User: The target is 7,8-dihydroneopterin aldolase, a folate biosynthesis enzyme from Bacillota. Where does this 74-residue minibinder sit on it?

Target: MDKILISGLKVFAYHGVNPEEKRDGQNFILDISAGVDLSRACRSDRLEDTVSYAKIIKTALRAMTESSCDLLERAAQRVADRIFEEYPPVMELSVLLKKPEAPIRADFGYVAVSIHRKRGEPVA

Starting binder: GLPKLPTDKKSIKEAIKKASPEELEKLKKAIYDALLEGFKKWYKKDSKKSDKEVEKAAAESTDAQFIVLADYYQ

Expert: It covers strands carrying target Lys10, Phe12 and Asn27, a helix bearing target Leu61, Arg62, Thr65 and Glu66, and nearby loops. Every structure and binding outcome here is computed, not measured. Residues belong to the binder unless marked as the target's.

User: What do Asp8 to Ser and Leu69 to Tyr do?

Expert: Loop residue Asp8 rests against target Ser67, and Leu69 in helix 3 grazes target Thr65. The modelled interaction gets weaker, with no reliable pose. The lost charge or the bulkier ring could be responsible.

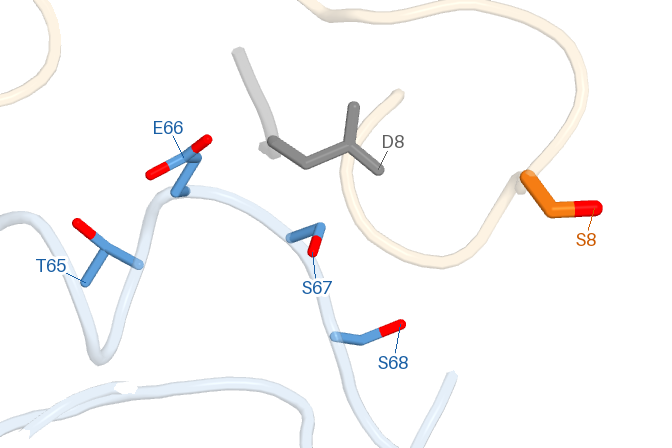
Asp8 to Ser overlaid on the earlier pose, with the old side chain gray, the new orange, and target Thr65, Glu66, Ser67 and Ser68 blue. Throughout, dashed lines are the polar contacts of just the one model drawn; the text goes by what most predictions agree on, which may be fewer bonds.

User: And Leu35 to Ile with Tyr43 to Trp?

Expert: In helix 2, Leu35 lies against target Phe12 and Tyr43 brushes target Lys10. This variant scores far below the start and cannot be placed confidently. Branching near the backbone, or a larger ring, may spoil the fit.

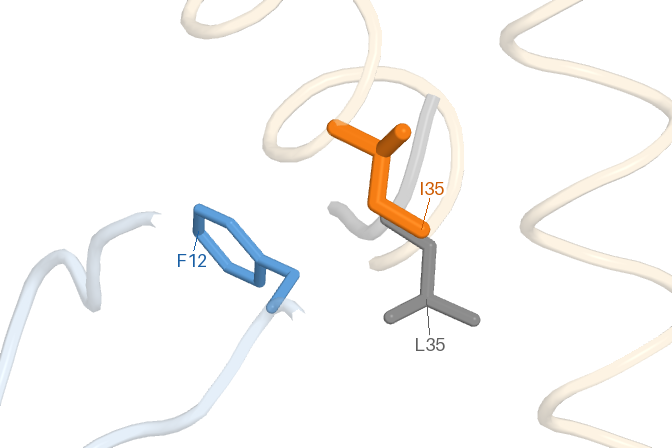
Leu35 to Ile overlaid on the earlier pose, beside target Phe12.

User: What about Leu2 to Trp and Gly38 to Tyr?

Expert: Loop residue Leu2 has no steady contact, while the Gly38 backbone in helix 2 hydrogen-bonds to target Asn27. Predicted affinity decreases, and the placement is uncertain. Glycine may allow a close approach that a ring obstructs.

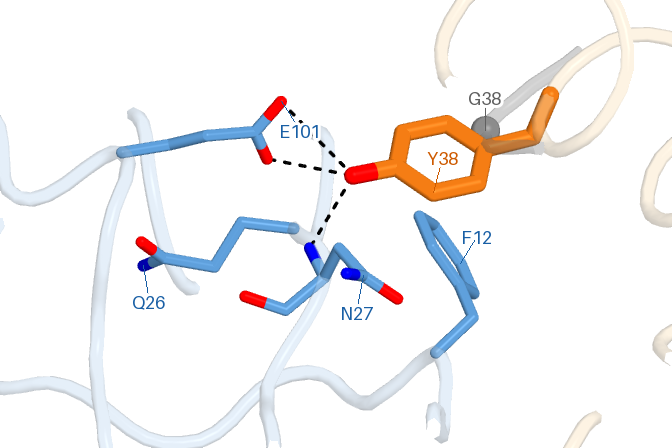
Gly38 to Tyr, with target Phe12, Gln26, Asn27 and Glu101.

User: How do Thr7 to Tyr and Ser61 to Gln fare?

Expert: Thr7 in the loop touches target Tyr14; Ser61 in helix 3 lacks a steady partner. The modelled interface improves, making this the running best. Tyr7 keeps the contact, and Gln61 hydrogen-bonds to the backbone of target Lys10. Lys4, Pro6 and Asp8 gain contacts with target Arg23, Tyr14 and Ser68, respectively. Glutamine's longer reach may help, though neither mutation is tested alone.

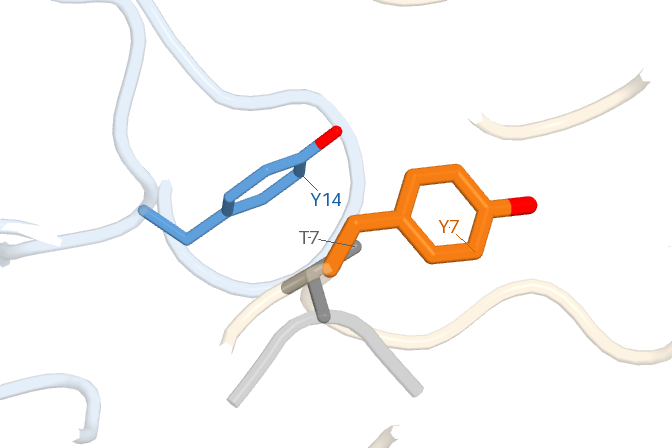
Thr7 to Tyr beside target Tyr14.

User: From there, Asp71 to Ile and Tyr72 to Arg?

Expert: In helix 3, Asp71 forms a salt bridge with target Arg62, and Tyr72 hydrogen-bonds to target Thr65. Predicted affinity decreases sharply, and no dependable pose emerges. Removing an acid and adding a positive charge near that arginine is plausibly unfavorable.

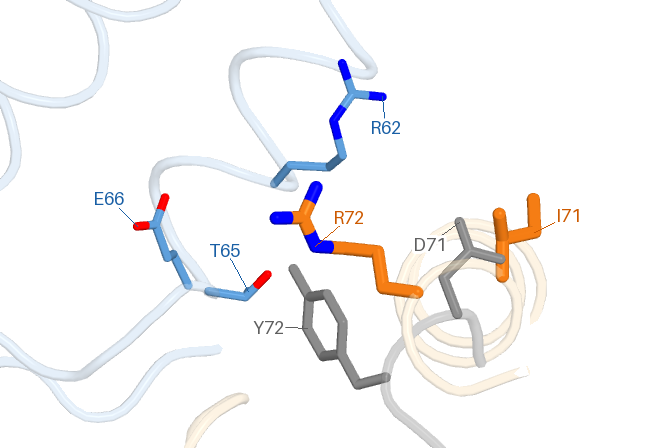
Asp71 to Ile and Tyr72 to Arg, with target Arg62, Thr65 and Glu66.

User: What happens with Lys9 to Arg and Lys10 to Glu?

Expert: Both loop lysines make backbone hydrogen bonds with target Glu66, and Lys9 also with target Thr65. The modelled interaction gets much weaker, leaving the pose unresolved. The new glutamate might be repelled by target Glu66.

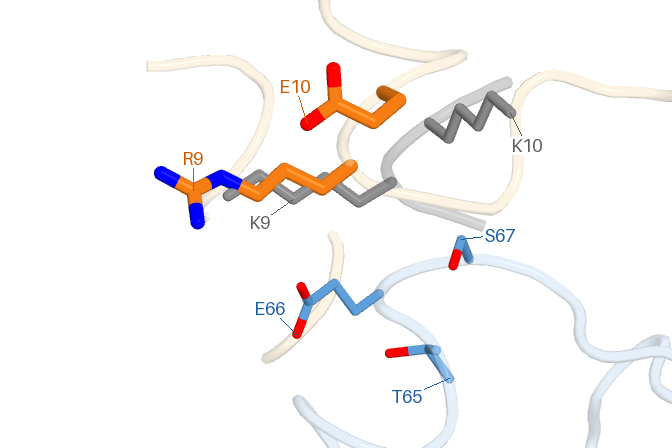
Lys9 to Arg and Lys10 to Glu, with target Thr65, Glu66 and Ser67.

User: And Asp8 to Asn with Lys10 to Arg?

Expert: Asp8 hydrogen-bonds to target Ser68, and both residues touch target Ser67. This step scores below the running best. Asn8 only grazes target Ser68, Arg10 has no steady contact, and neighboring contacts disappear, suggesting a loosened loop.

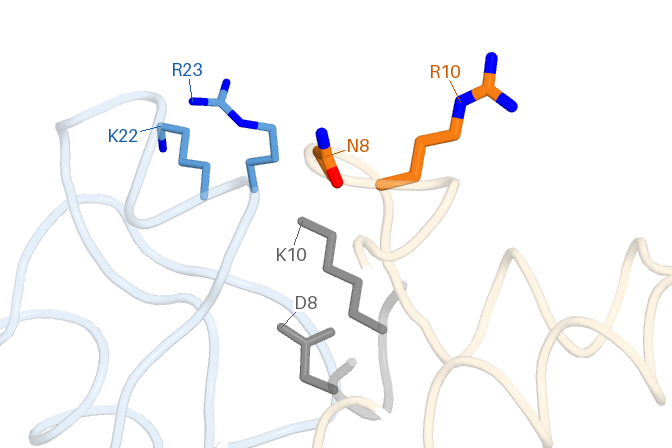
Asp8 to Asn and Lys10 to Arg near target Lys22 and Arg23, with the old binder overlaid on the new pose.

User: What of Asp8 to His and Lys9 to Tyr?

Expert: The original pair contacts the target from Thr65 to Ser68. The modelled interface deteriorates. Neither new residue holds a contact, and Lys10 lets go too. Rings may fit this loop's bound shape poorly.

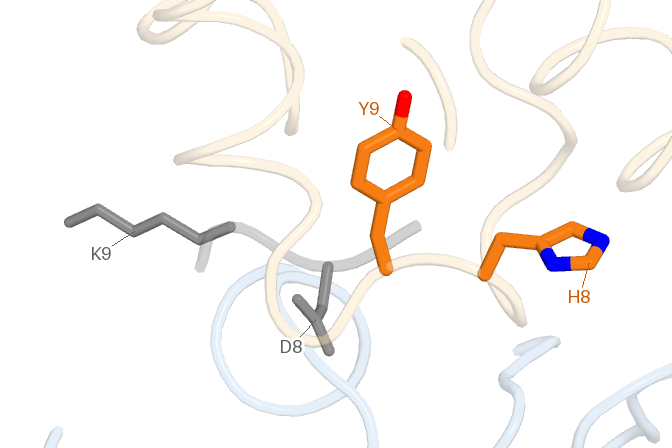
Asp8 to His and Lys9 to Tyr, with the old binder overlaid on the new pose and no target residue close enough to draw.

User: How about Ala34 to Leu and Gln65 to Tyr?

Expert: Ala34 in helix 2 skims target Phe12 and Tyr14, while Gln65 in helix 3 hydrogen-bonds to the backbone of target Phe12. Predicted affinity decreases greatly, with no trustworthy placement. Crowding or loss of the amide's bond could explain it.

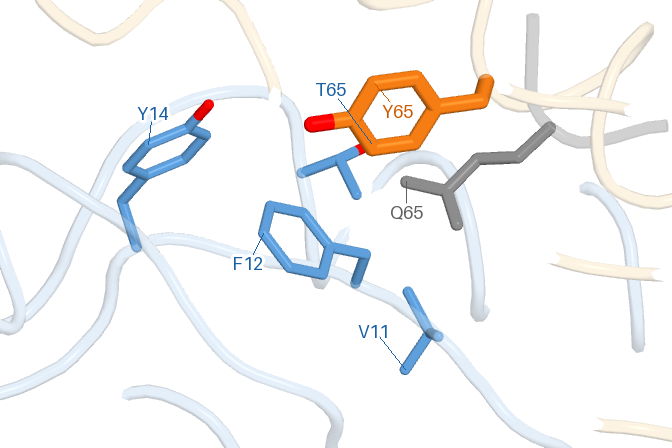
Gln65 to Tyr, with target Val11, Phe12, Tyr14 and Thr65.

User: What follows from Ile67 to Asp and Val68 to Ala?

Expert: In helix 3, Ile67 has no steady contact, and Val68 sits against target Leu61 and Arg62. The modelled interaction gets stronger, so both mutations carry forward. Ala68 keeps those contacts, Asp67 lightly touches target Lys58, and Ile12 gains a backbone hydrogen bond with target Glu66. A closer-seated helix or charge attraction may contribute.

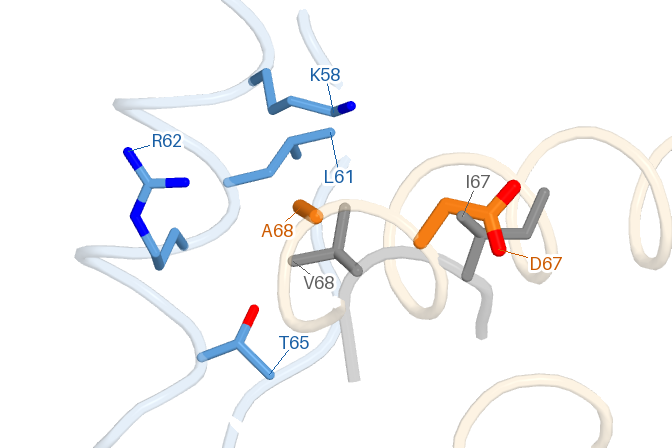
Ile67 to Asp and Val68 to Ala, with target Lys58, Leu61, Arg62 and Thr65.

User: And Tyr7 to Gln with Phe39 to Ala?

Expert: Tyr7 now just brushes target Lys22 and Ser68; Phe39 in helix 2 presses against target Lys10, Val11 and Phe12. Predicted affinity increases, giving a new running best. Gln7 has no steady contact and Ala39 only marginal ones, but Gln61 gains a hydrogen bond to target Asn27, and Lys13 meets target Glu66. Removing the ring may let neighbors settle, though the pair shares the credit.

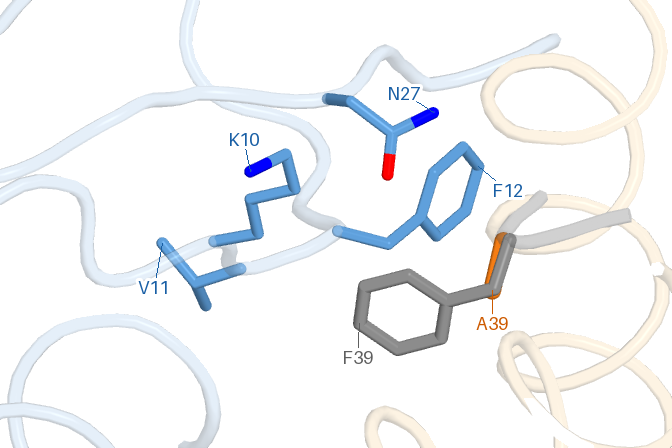
Phe39 to Ala, with target Lys10, Val11, Phe12 and Asn27.

User: What do Lys13 to Asn and Gln65 to Phe do?

Expert: Lys13 in helix 1 bonds backbone to backbone with target Glu66, and Gln65 now hydrogen-bonds to target Phe12 and Thr65. The modelled interface deteriorates badly, without a credible pose. One likely factor is that phenylalanine cannot make glutamine's bonds.

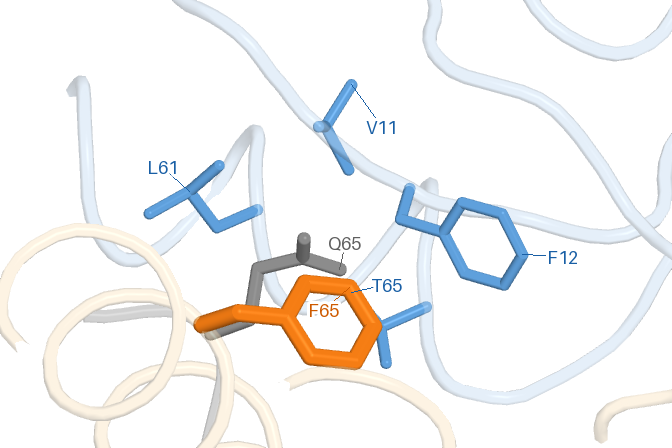
Gln65 to Phe overlaid on the earlier pose, with target Val11, Phe12, Leu61 and Thr65.

User: How do Leu35 to Met and Ala39 to Ile compare?

Expert: Both existing residues lightly touch target Phe12. The variant scores below the running best. Ile39 packs against that ring and Met35 skims it, but Gln65 loses its bond to target Thr65. Added bulk may shift the binder.

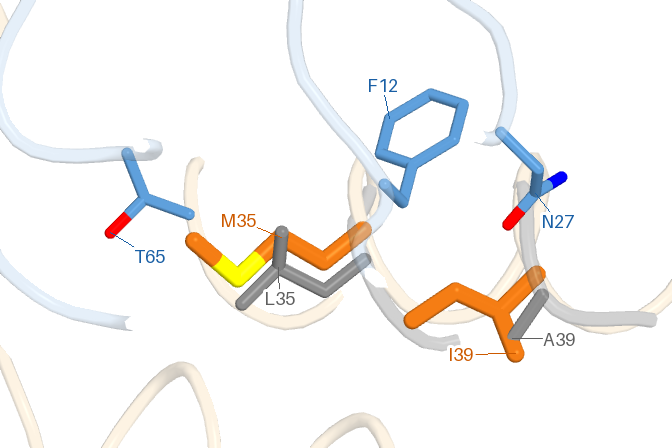
Leu35 to Met and Ala39 to Ile, with target Phe12, Asn27 and Thr65.

User: And Glu22 to Lys with Ala64 to Ser?

Expert: Glu22 in helix 2 has no steady contact, and Ala64 in helix 3 grazes target Leu61. Predicted affinity is essentially unchanged, and the running best stays. The contacts are also alike, suggesting peripheral positions.

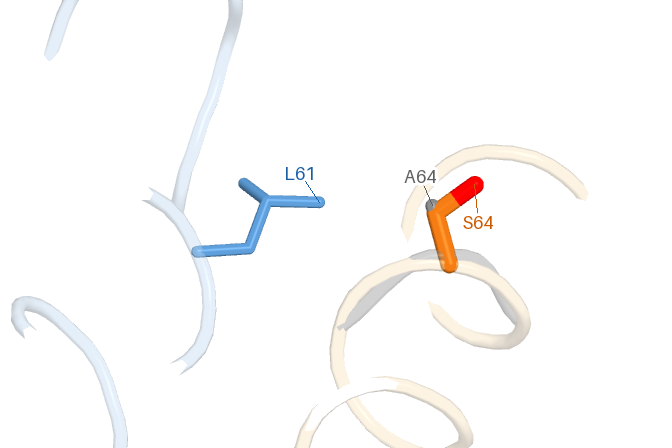
Ala64 to Ser beside target Leu61.

User: What about Gln65 to Glu and Leu69 to Tyr?

Expert: Gln65 bonds to target Phe12 and Thr65, while Leu69 rests on target Thr65 and Glu66. The modelled interaction gets far weaker, and its geometry is uncertain. Glutamate lacks the amide's hydrogen-bond donor, which may matter, and tyrosine may crowd the target helix.

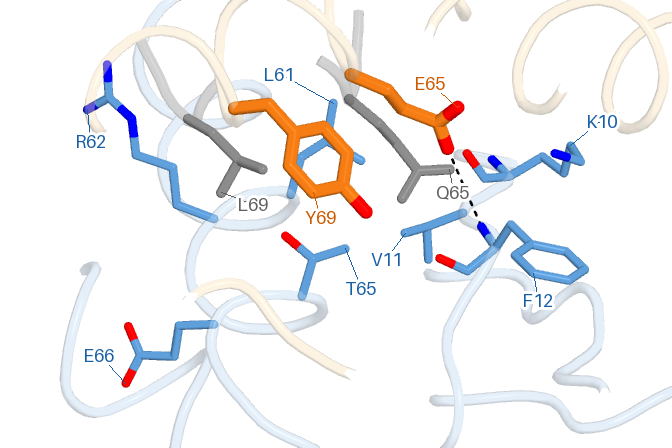
Gln65 to Glu and Leu69 to Tyr, with target residues including Phe12, Thr65 and Glu66.

User: And Lys13 to Glu with Gln65 to Phe?

Expert: Lys13 lies against target Glu66, and Gln65 bridges target Phe12 and Thr65. This step scores far below the running best, with no reliable pose. Losing the amide is again a suspect, as is repulsion between the glutamates.

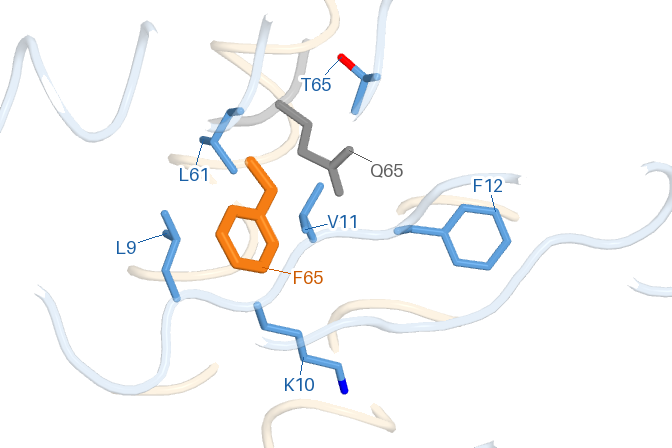
Gln65 to Phe, with target residues including Val11, Phe12 and Thr65.

User: What happens with Lys13 to Ile and Ala34 to Pro?

Expert: Lys13 has its backbone bond to target Glu66, and Ala34 skims target Phe12 and Tyr14. Predicted affinity decreases steeply. Ile13 still touches target Glu66 but lacks the bond, while Pro34 keeps alanine's light contacts. These small changes hardly explain the drop; proline may distort helix 2.

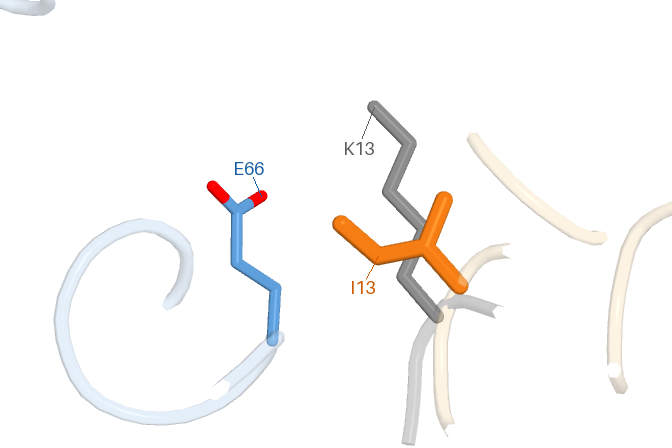
Lys13 to Ile beside target Glu66.

User: How about Leu5 to Met and Trp42 to His?

Expert: Loop residue Leu5 touches target Tyr14, and Trp42 in helix 2 spans target Lys10, Asn27, Ile29, Pro100 and Glu101. The modelled interface deteriorates. Met5 keeps its contact, but His42 reaches only target Lys10 and Asn27, so the smaller ring probably underfills this patch.

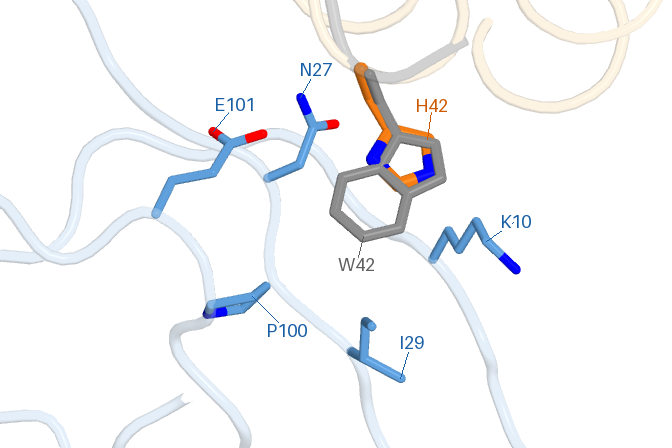
Trp42 to His, with target Lys10, Asn27, Ile29, Pro100 and Glu101.

User: Which design ranks highest overall?

Expert: The one carrying Thr7 to Gln, Phe39 to Ala, Ser61 to Gln, Ile67 to Asp and Val68 to Ala. It scores far above the start, with a confidently predicted interface.

Its sequence: GLPKLPQDKKSIKEAIKKASPEELEKLKKAIYDALLEGAKKWYKKDSKKSDKEVEKAAAEQTDAQFDALADYYQ

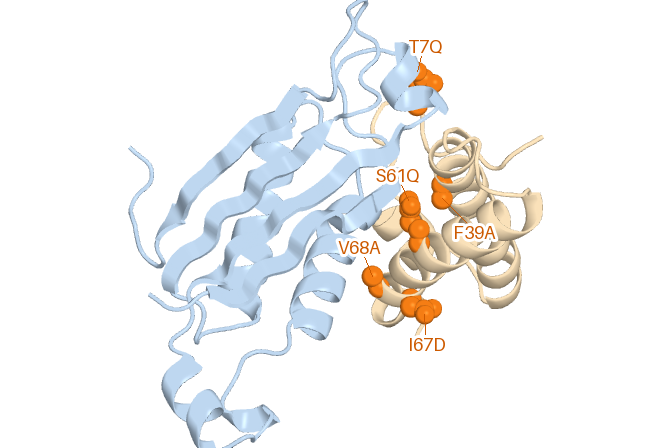
The whole final complex, with the target pale blue, the binder pale orange, and side chains that differ from the start as orange spheres.

User: So what does this target want from a binder?

Expert: Mutations come in pairs, so individual roles are inferred. The predictions favor amides at binder positions 61 and 65, hydrogen-bonding to target Asn27, Thr65 and the Phe12 backbone. They favor a broad aromatic at 42, beside Lys45's salt bridge to target Glu101, and small residues at 38, 39 and 68. Leu69 and Tyr72 cover the target helix, Leu5 meets target Tyr14, and the backbones of Lys9, Lys10, Ile12 and Lys13 hold target Ser68 and Glu66.

They disfavor rings or an acid at 65, tyrosine at 38 or 69, leucine or proline at 34, a more positive 71 and 72, and disturbing Asp8 or the nearby lysines, especially with acids close to target Glu66.